The target is a glyoxalase from Bacillales: MELKHINLTVDNIGETREFLQTYFDFTLKTEAGKNPEVLLGKDGFILTLMQGKDVSYPKTFHIGFPQKSKEDVDNIHTSLKVAGYKVPDPKVTPHGYTFYIKAPGNFMIEVLAFI

The starting design is an antibody Fv: VH: EVQLVESGGGLVQPGGSLRLSCAASGFKVLRNIMNWVRQAPGKGLEWVGEIQVKAKKGTTHYAESVKGRFTISRDDSKNSLYLQMNSLKTEDTAVYYCARVEFKKIDHKIIDAGFDPWGQGTTVTVSS VL: DIVMTQTPLSLSVTPGQPASISCKSSQSLVDSDGDNQLNWVLQKPGQSPQRLIYEASRRASGVPDRFSGSGSGTDFTLKISRVEAEDVGVYYCMQRYDLSTFGQGTKLEIK

In silico complex, binder last:
Amino acid sequence: MELKHINLTVDNIGETREFLQTYFDFTLKTEAGKNPEVLLGKDGFILTLMQGKDVSYPKTFHIGFPQKSKEDVDNIHTSLKVAGYKVPDPKVTPHGYTFYIKAPGNFMIEVLAFI
Amino acid sequence: EVQLVESGGGLVQPGGSLRLSCAASGFKVLRNIMNWVRQAPGKGLEWVGEIQVKAKKGTTHYAESVKGRFTISRDDSKNSLYLQMNSLKTEDTAVYYCARVEFKKIDHKIIDAGFDPWGQGTTVTVSS
Amino acid sequence: DIVMTQTPLSLSVTPGQPASISCKSSQSLVDSDGDNQLNWVLQKPGQSPQRLIYEASRRASGVPDRFSGSGSGTDFTLKISRVEAEDVGVYYCMQRYDLSTFGQGTKLEIK
Repeated sequence: MELKHINLTVDNIGETREFLQTYFDFTLKTEAGKNPEVLLGKDGFILTLMQGKDVSYPKTFHIGFPQKSKEDVDNIHTSLKVAGYKVPDPKVTPHGYTFYIKAPGNFMIEVLAFI
Repeated sequence: EVQLVESGGGLVQPGGSLRLSCAASGFKVLRNIMNWVRQAPGKGLEWVGEIQVKAKKGTTHYAESVKGRFTISRDDSKNSLYLQMNSLKTEDTAVYYCARVEFKKIDHKIIDAGFDPWGQGTTVTVSS
Repeated sequence: DIVMTQTPLSLSVTPGQPASISCKSSQSLVDSDGDNQLNWVLQKPGQSPQRLIYEASRRASGVPDRFSGSGSGTDFTLKISRVEAEDVGVYYCMQRYDLSTFGQGTKLEIK
């Protein structure tokens, strides 16, 4: 049994979709502007973005994107920082080399490499 | 490995148009500042223009010598950069290169590390 | 408009001897972080340009340590401690403080 689908409610579907396409390798499967939009990730993972209003998430809620190496984590971090996003430097934690970013949809994303 | 490959060069008459392509591999064009640089026969390198990352709306800037005649664009689905050249003049004859601005993380800082990679170039000849 | 001026425009060097190339900008290339946005680019005969130095003094990966960059503000220097036959080509300084502009290039030849 594999977890292969998550729905996230956001108040800005288009902006959140473009962010995920640009930095996290999602492909839009539905036509742009639908509610929900359906995004296809790596290995067939399905992310749906559903329209909401004034959406917020619990402080510790996040979705994670494991990378193959610390270099891959640094490359994504650099790309986000150059684009003007507010991103803390990656740091070593018990589960890996990790940083977090708040997506336009107001949920946190963890980018990590296991060490 | 990262690579850029230009294509679309050729012979064109003054006043004509031509579109150059630059295919990227090993990185995503939409995440990077991309540039066109040209070199006229026997001359030095001349910056032509840039296109910003998608997050900054892909804003473009051009050298004065090409402003209004050349347009830089990208196609995110093909991971490719384009240079549309209109109203071509004989002085636009050159080898055209595309290049990526590389940003590196060094000593807790993001460093502008200049152009890397460069493509192999594609030749445009504007002649009657 | 930042103008980049290189001197000399041509130089001929005996193998094993040092070479020095000057680059001057029409305004300071120091950014808000205190870093000099000055690059050195080499174009060997028949090849595409390749990165040599960035931020005035940082060698790109694979560049031999006989190449060194120095300077700050408006005055920059590229030095080759011992010129080798493979160093033949045209050397350009390039600023990235505001968009990009290249110097005229310096042609290095072996005597």

The site is mostly helical. At one end, heavy-chain CDR-H1 meets target Thr22, Tyr23 and the adjoining loop residue Asp25. CDR-H2 and CDR-H3 lie along the target helix spanning Asp74 to Ala83, and CDR-H3 also reaches target Asp89 in the following loop. Residues are numbered sequentially along each chain, without an antibody numbering scheme. All structures and effects described here are computed predictions, and binding has not been measured.

The first mutant changes heavy-chain histidine 108 to phenylalanine in CDR-H3, where the histidine only grazes target Asp89. The edit is predicted to destabilize the complex. No reliable pose emerges, so the cause is uncertain, though a nonpolar ring may be a poorer neighbor for a carboxylate than a histidine able to hydrogen bond.

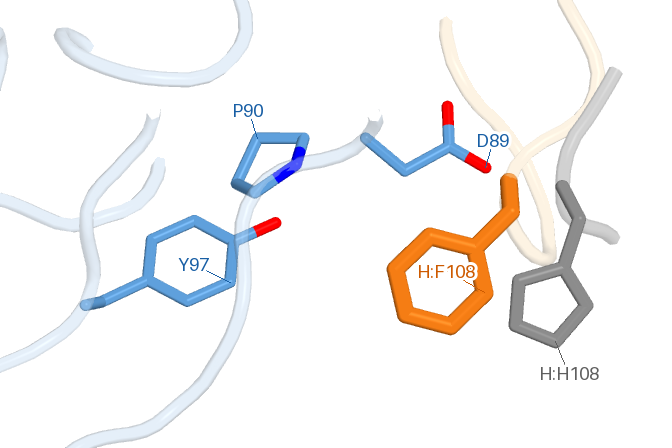
Heavy-chain histidine 108 to phenylalanine, with the old side chain in gray, the new one in orange, and target Asp89, Pro90 and Tyr97 in blue. Here and below, any dashes link polar atoms that lie close in one sampled model; the text follows the consensus of the predictions, so the two can differ.

In CDR-H1, the next edit is heavy-chain arginine 31 to leucine. The arginine lies against target Thr22 and Tyr23, hydrogen bonds to their backbone and forms a salt bridge with target Asp25. The predicted complex is less stable, and the edit is dropped. The mutant cannot be placed with confidence, but leucine is shorter and its side chain can make none of those polar contacts.

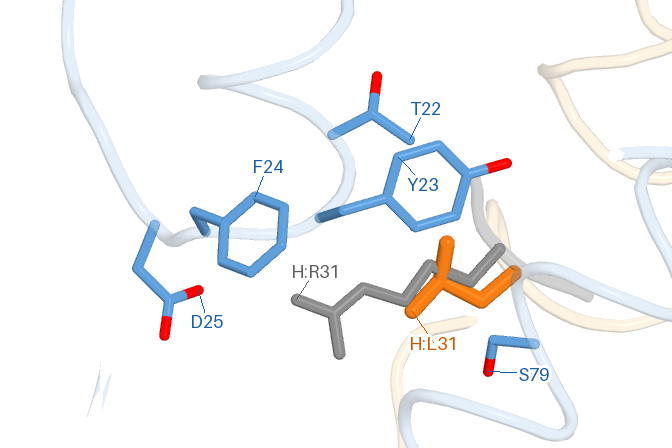
Heavy-chain arginine 31 to leucine, near target Thr22, Tyr23 and Asp25.

Heavy-chain isoleucine 110 to glutamate alters a CDR-H3 residue that rests on target Thr78 and Lys81. Predicted stability is about the same, so isoleucine stays. The glutamate keeps both contacts, reaches target Val82 and pairs with target Lys81, but it also approaches the like charge of target Asp89. Meanwhile heavy-chain Lys105 trades its salt bridge with target Asp74 for packing and a hydrogen bond with target His77. These gains and costs may cancel.

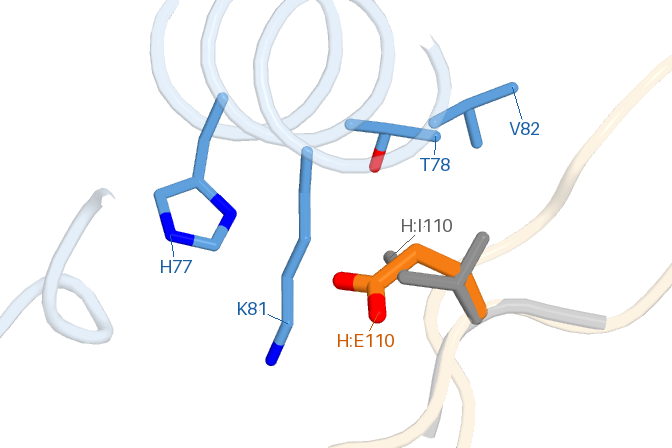
Heavy-chain isoleucine 110 to glutamate, with target His77, Thr78, Lys81 and Val82.

Also in CDR-H3, heavy-chain phenylalanine 103 to tyrosine adds a hydroxyl to a ring that sits against target Val82. The edit is predicted to be neutral and is not retained. Tyrosine makes the same contact, suggesting that the shared ring does the work, and heavy-chain Lys105 picks up some packing against target Asp74.

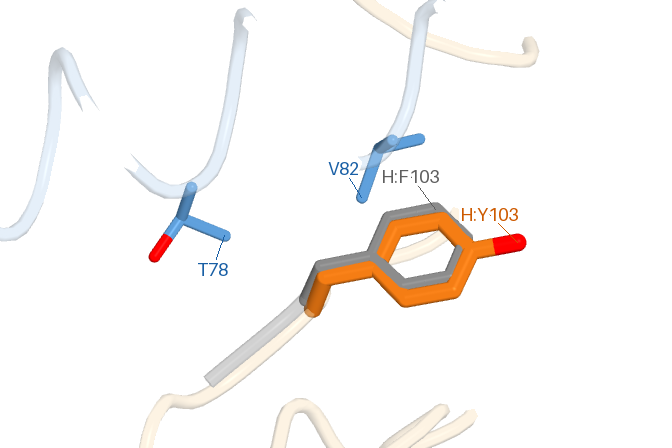
Heavy-chain phenylalanine 103 to tyrosine, beside target Thr78 and Val82.

Heavy-chain arginine 31 to glutamine puts a neutral amide in place of the side chain that engages target Thr22, Tyr23 and Asp25. This is predicted to destabilize the complex severely. There is no dependable pose to inspect, but hydrogen bonding capacity alone appears insufficient here, perhaps because glutamine offers less reach and packing surface.

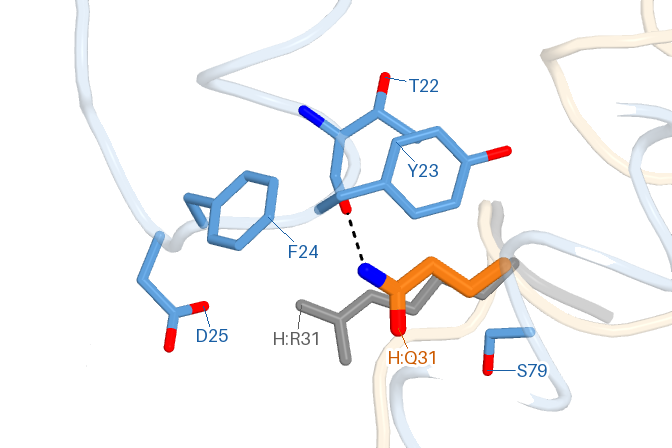
Heavy-chain arginine 31 to glutamine, with target Thr22, Tyr23 and Asp25.

The next mutant changes heavy-chain lysine 105 to aspartate, at a CDR-H3 position that forms salt bridges with target Asp74 and Asp89. The prediction is a destabilized complex, leaving the starting design as the best design so far. The pose is uncertain, although a short acidic side chain would be expected to lose both pairings and repel the two carboxylates.

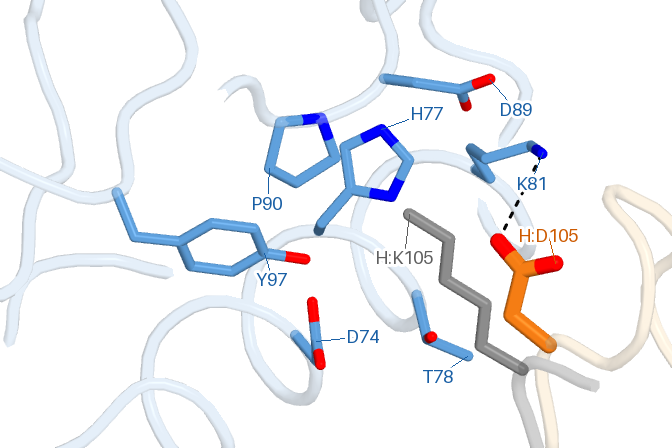
Heavy-chain lysine 105 to aspartate, among target Asp74, His77, Thr78 and Asp89.

Heavy-chain lysine 105 to arginine replaces the same partner of target Asp74 and Asp89. The edit is predicted to stabilize the complex and is carried forward. Arginine gives up the salt bridge to target Asp89 but keeps the one to Asp74, lies against target Asp74 and His77, and hydrogen bonds to target His77 and Thr78. Its broad guanidinium group probably suits this helix because it combines positive charge with several hydrogen bond donors.

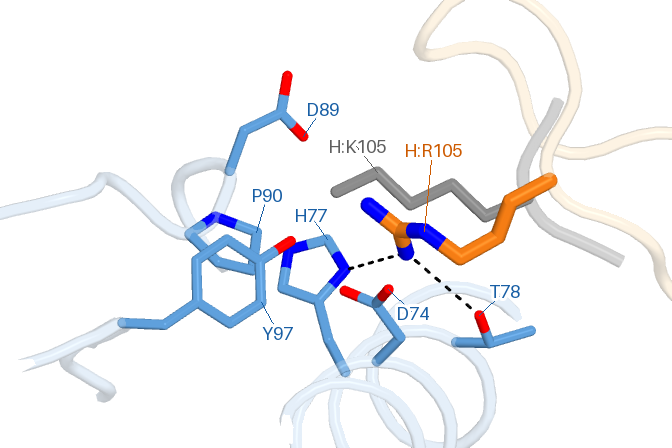
Heavy-chain lysine 105 to arginine, with target Asp74, His77, Thr78 and Asp89.

On that background, heavy-chain phenylalanine 103 to methionine exchanges the ring touching target Val82 for a flexible hydrophobic chain. Predicted stability falls, and phenylalanine stays. With no trustworthy pose, one can only infer that a flat, rigid ring covers the valine better.

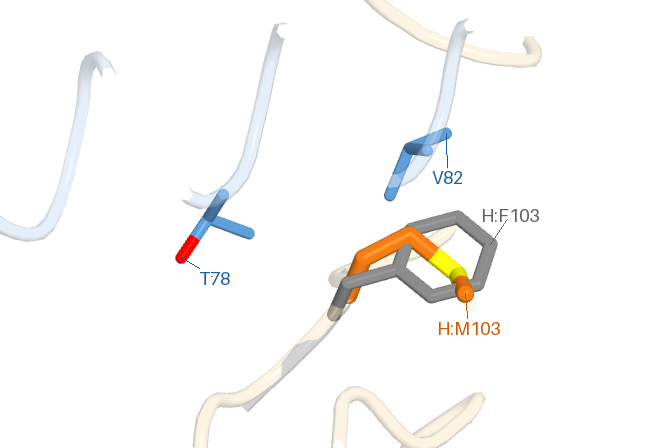
Heavy-chain phenylalanine 103 to methionine, near target Thr78 and Val82.

Heavy-chain phenylalanine 103 to tyrosine returns to the ring on target Val82, now with heavy-chain Arg105 present. Again the edit is predicted neither to stabilize nor to destabilize the complex appreciably, and it is left out. The valine contact persists, and the hydroxyl finds no evident partner.

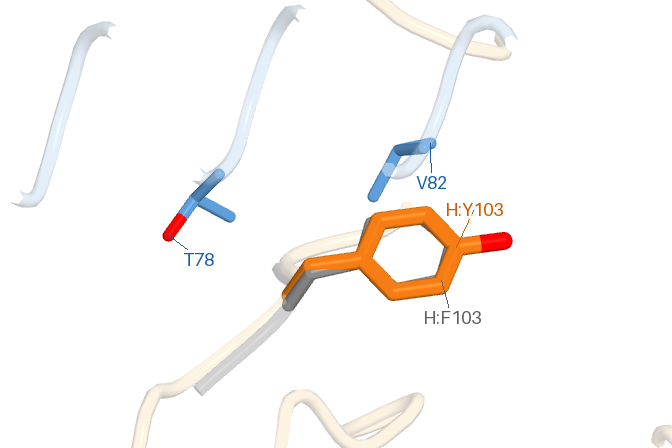
Heavy-chain phenylalanine 103 to tyrosine, with target Thr78 and Val82.

Heavy-chain arginine 31 to tryptophan places a large aromatic group where arginine contacts target Thr22 and Tyr23 and pairs with target Asp25. A more stable complex is predicted, and this mutant becomes the best design so far. Tryptophan keeps the hydrogen bond to the backbone of target Thr22 and settles against target Tyr23, Ile76 and Ser79, spanning both helices. That wider packing seems to outweigh the loss of the salt bridge, the backbone bond to target Tyr23, and a contact between heavy-chain Ala55 and target Tyr85.

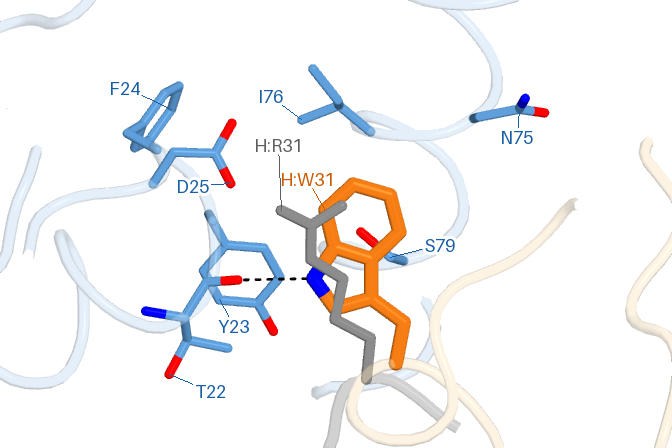
Heavy-chain arginine 31 to tryptophan, among target Thr22, Tyr23, Asp25, Ile76 and Ser79.

Heavy-chain tryptophan 31 to isoleucine then substitutes a branched aliphatic side chain for the indole that meets target Thr22, Tyr23, Ile76 and Ser79. The predicted destabilization is large, so tryptophan is kept. Isoleucine touches only target Tyr23. New contacts from heavy-chain Lys28 to the backbone of target Thr22, and from heavy-chain Ala55 to target Ala83, do not compensate. Hydrophobicity without reach or a donor apparently achieves little here.

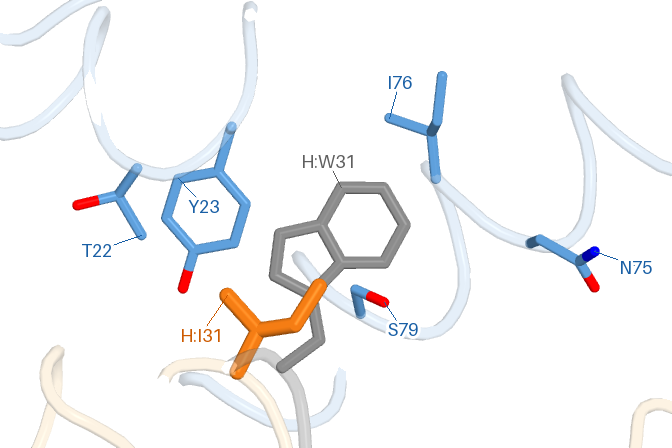
Heavy-chain tryptophan 31 to isoleucine, with target Thr22, Tyr23, Ile76 and Ser79.

Heavy-chain arginine 105 to lysine restores the starting residue where arginine engages target Asp74, His77 and Thr78. The reversal is predicted to destabilize the complex, and arginine remains. In this background lysine merely brushes target Asp74, His77, Asp89 and Pro90, although heavy-chain His108 gains a hydrogen bond to target Asp89 and heavy-chain Ala55 meets target Ala83. Since both residues are positive, arginine's advantage likely lies in its shape and hydrogen bonding.

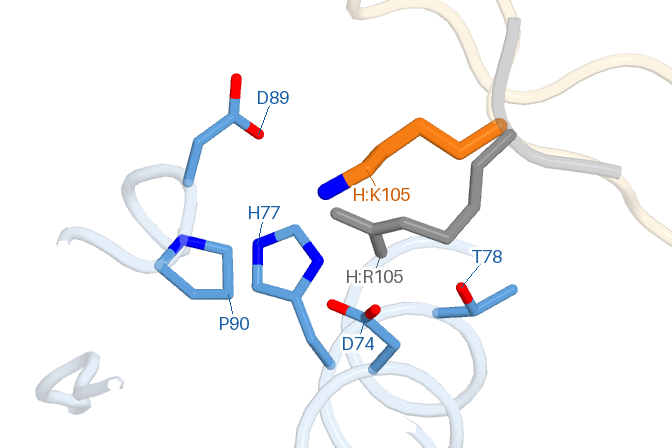
Heavy-chain arginine 105 to lysine, near target Asp74, His77, Thr78, Asp89 and Pro90.

In CDR-H2, heavy-chain lysine 54 to arginine changes a residue in only marginal contact with target Thr22. The edit is predicted to stabilize the complex and joins the best design so far. Arginine rests against target Thr22 and forms a salt bridge with target Glu18, probably helped by its longer reach. Elsewhere, heavy-chain His108 gains a hydrogen bond to target Asp89, which may contribute.

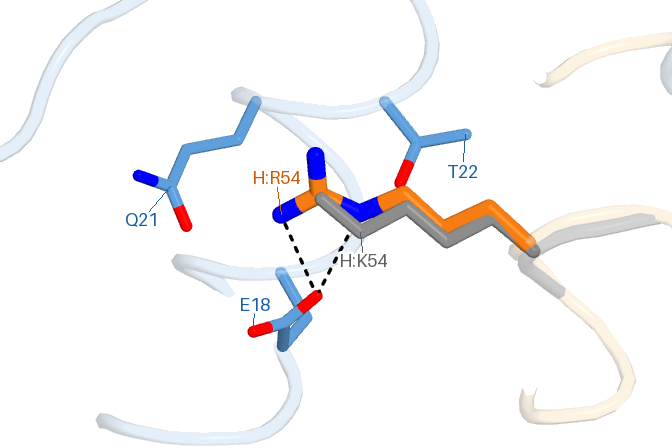
Heavy-chain lysine 54 to arginine, with target Glu18, Gln21 and Thr22.

Heavy-chain tryptophan 31 to tyrosine swaps one aromatic residue for another. At this stage the indole bonds to the backbone of target Thr22 and contacts target Tyr23, Asn75, Ile76 and Ser79. The complex is predicted to be much less stable, and the edit is discarded. No pose is well supported, but tyrosine's single ring and differently placed donor may be unable to supply the packing and the backbone bond together.

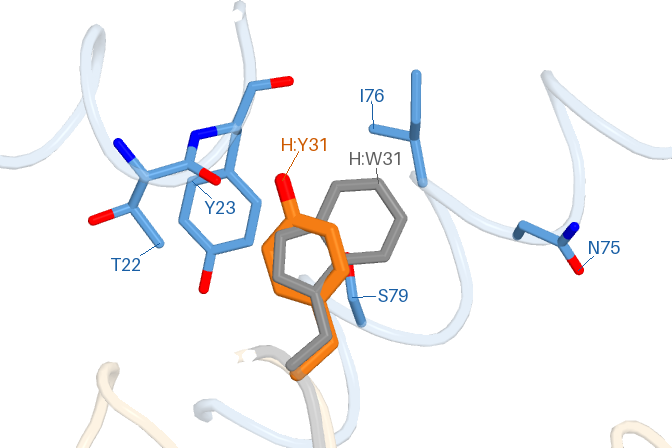
Heavy-chain tryptophan 31 to tyrosine, overlaid on the earlier design's pose, with target Thr22, Tyr23, Asn75, Ile76 and Ser79.

Light-chain leucine 38 to phenylalanine enlarges a CDR-L1 residue that has no consistent contact with the target. Predicted stability is essentially unchanged, and leucine stays. Phenylalanine makes no lasting contact either, which is the likely explanation.

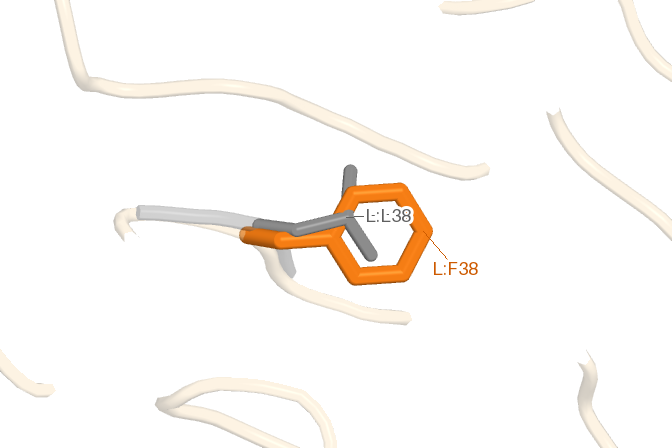
Light-chain leucine 38 to phenylalanine, with no target residue close enough to draw.

Heavy-chain leucine 30 to serine shortens a CDR-H1 side chain that leans on target Thr22. The mutant is predicted to be about as stable in complex as the best design so far, and it is not adopted. Serine hardly reaches the threonine, while heavy-chain Val53 gains packing against target Ala83. Either the leucine contact is worth little or that adjustment offsets its loss.

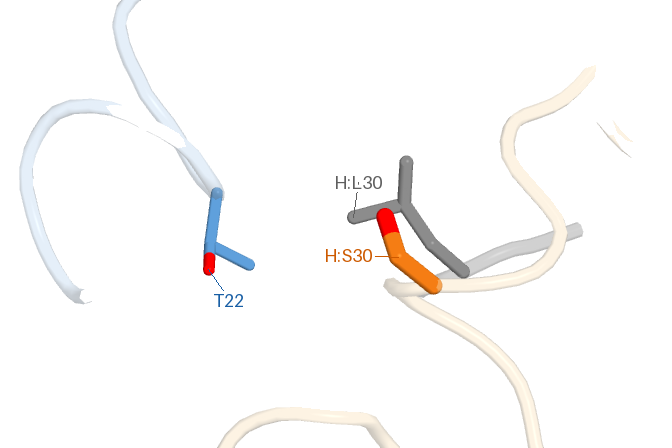
Heavy-chain leucine 30 to serine, beside target Thr22.

The best design overall carries three heavy-chain edits: arginine 31 to tryptophan, lysine 54 to arginine and lysine 105 to arginine. Together they are predicted to stabilize the complex greatly relative to the start, and the interface is modelled with confidence.

Its sequence is: VH: EVQLVESGGGLVQPGGSLRLSCAASGFKVLWNIMNWVRQAPGKGLEWVGEIQVRAKKGTTHYAESVKGRFTISRDDSKNSLYLQMNSLKTEDTAVYYCARVEFKRIDHKIIDAGFDPWGQGTTVTVSS VL: DIVMTQTPLSLSVTPGQPASISCKSSQSLVDSDGDNQLNWVLQKPGQSPQRLIYEASRRASGVPDRFSGSGSGTDFTLKISRVEAEDVGVYYCMQRYDLSTFGQGTKLEIK

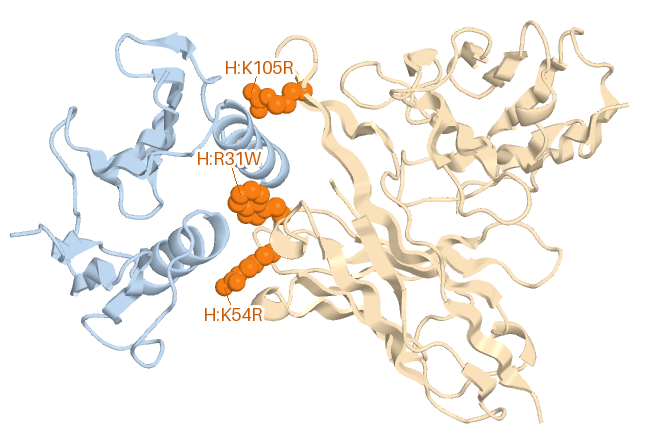
The whole final complex, with the target in pale blue, the binder in pale orange and the side chains that differ from the start as orange spheres.

The predictions favor a binder that holds both target helices through its heavy-chain loops. Heavy-chain position 31 is the most sensitive of those tried. It does best with tryptophan, which bridges target Tyr23 and the helix bearing Ile76 and Ser79 while bonding to the backbone of target Thr22. Arginine is a workable second choice there, whereas leucine, isoleucine, glutamine and tyrosine are best avoided. At the acidic edges of the site, arginine is favored over lysine, both at heavy-chain position 54, facing target Glu18, and at heavy-chain position 105, facing target Asp74. Aspartate at the latter position is disfavored.

Around these anchors, the predictions favor phenylalanine or tyrosine over methionine at heavy-chain position 103, against target Val82, and histidine over phenylalanine at heavy-chain position 108, near target Asp89. Heavy-chain positions 30 and 110 and light-chain position 38 each tolerate the one substitution tried, so they appear to leave the most room for variation.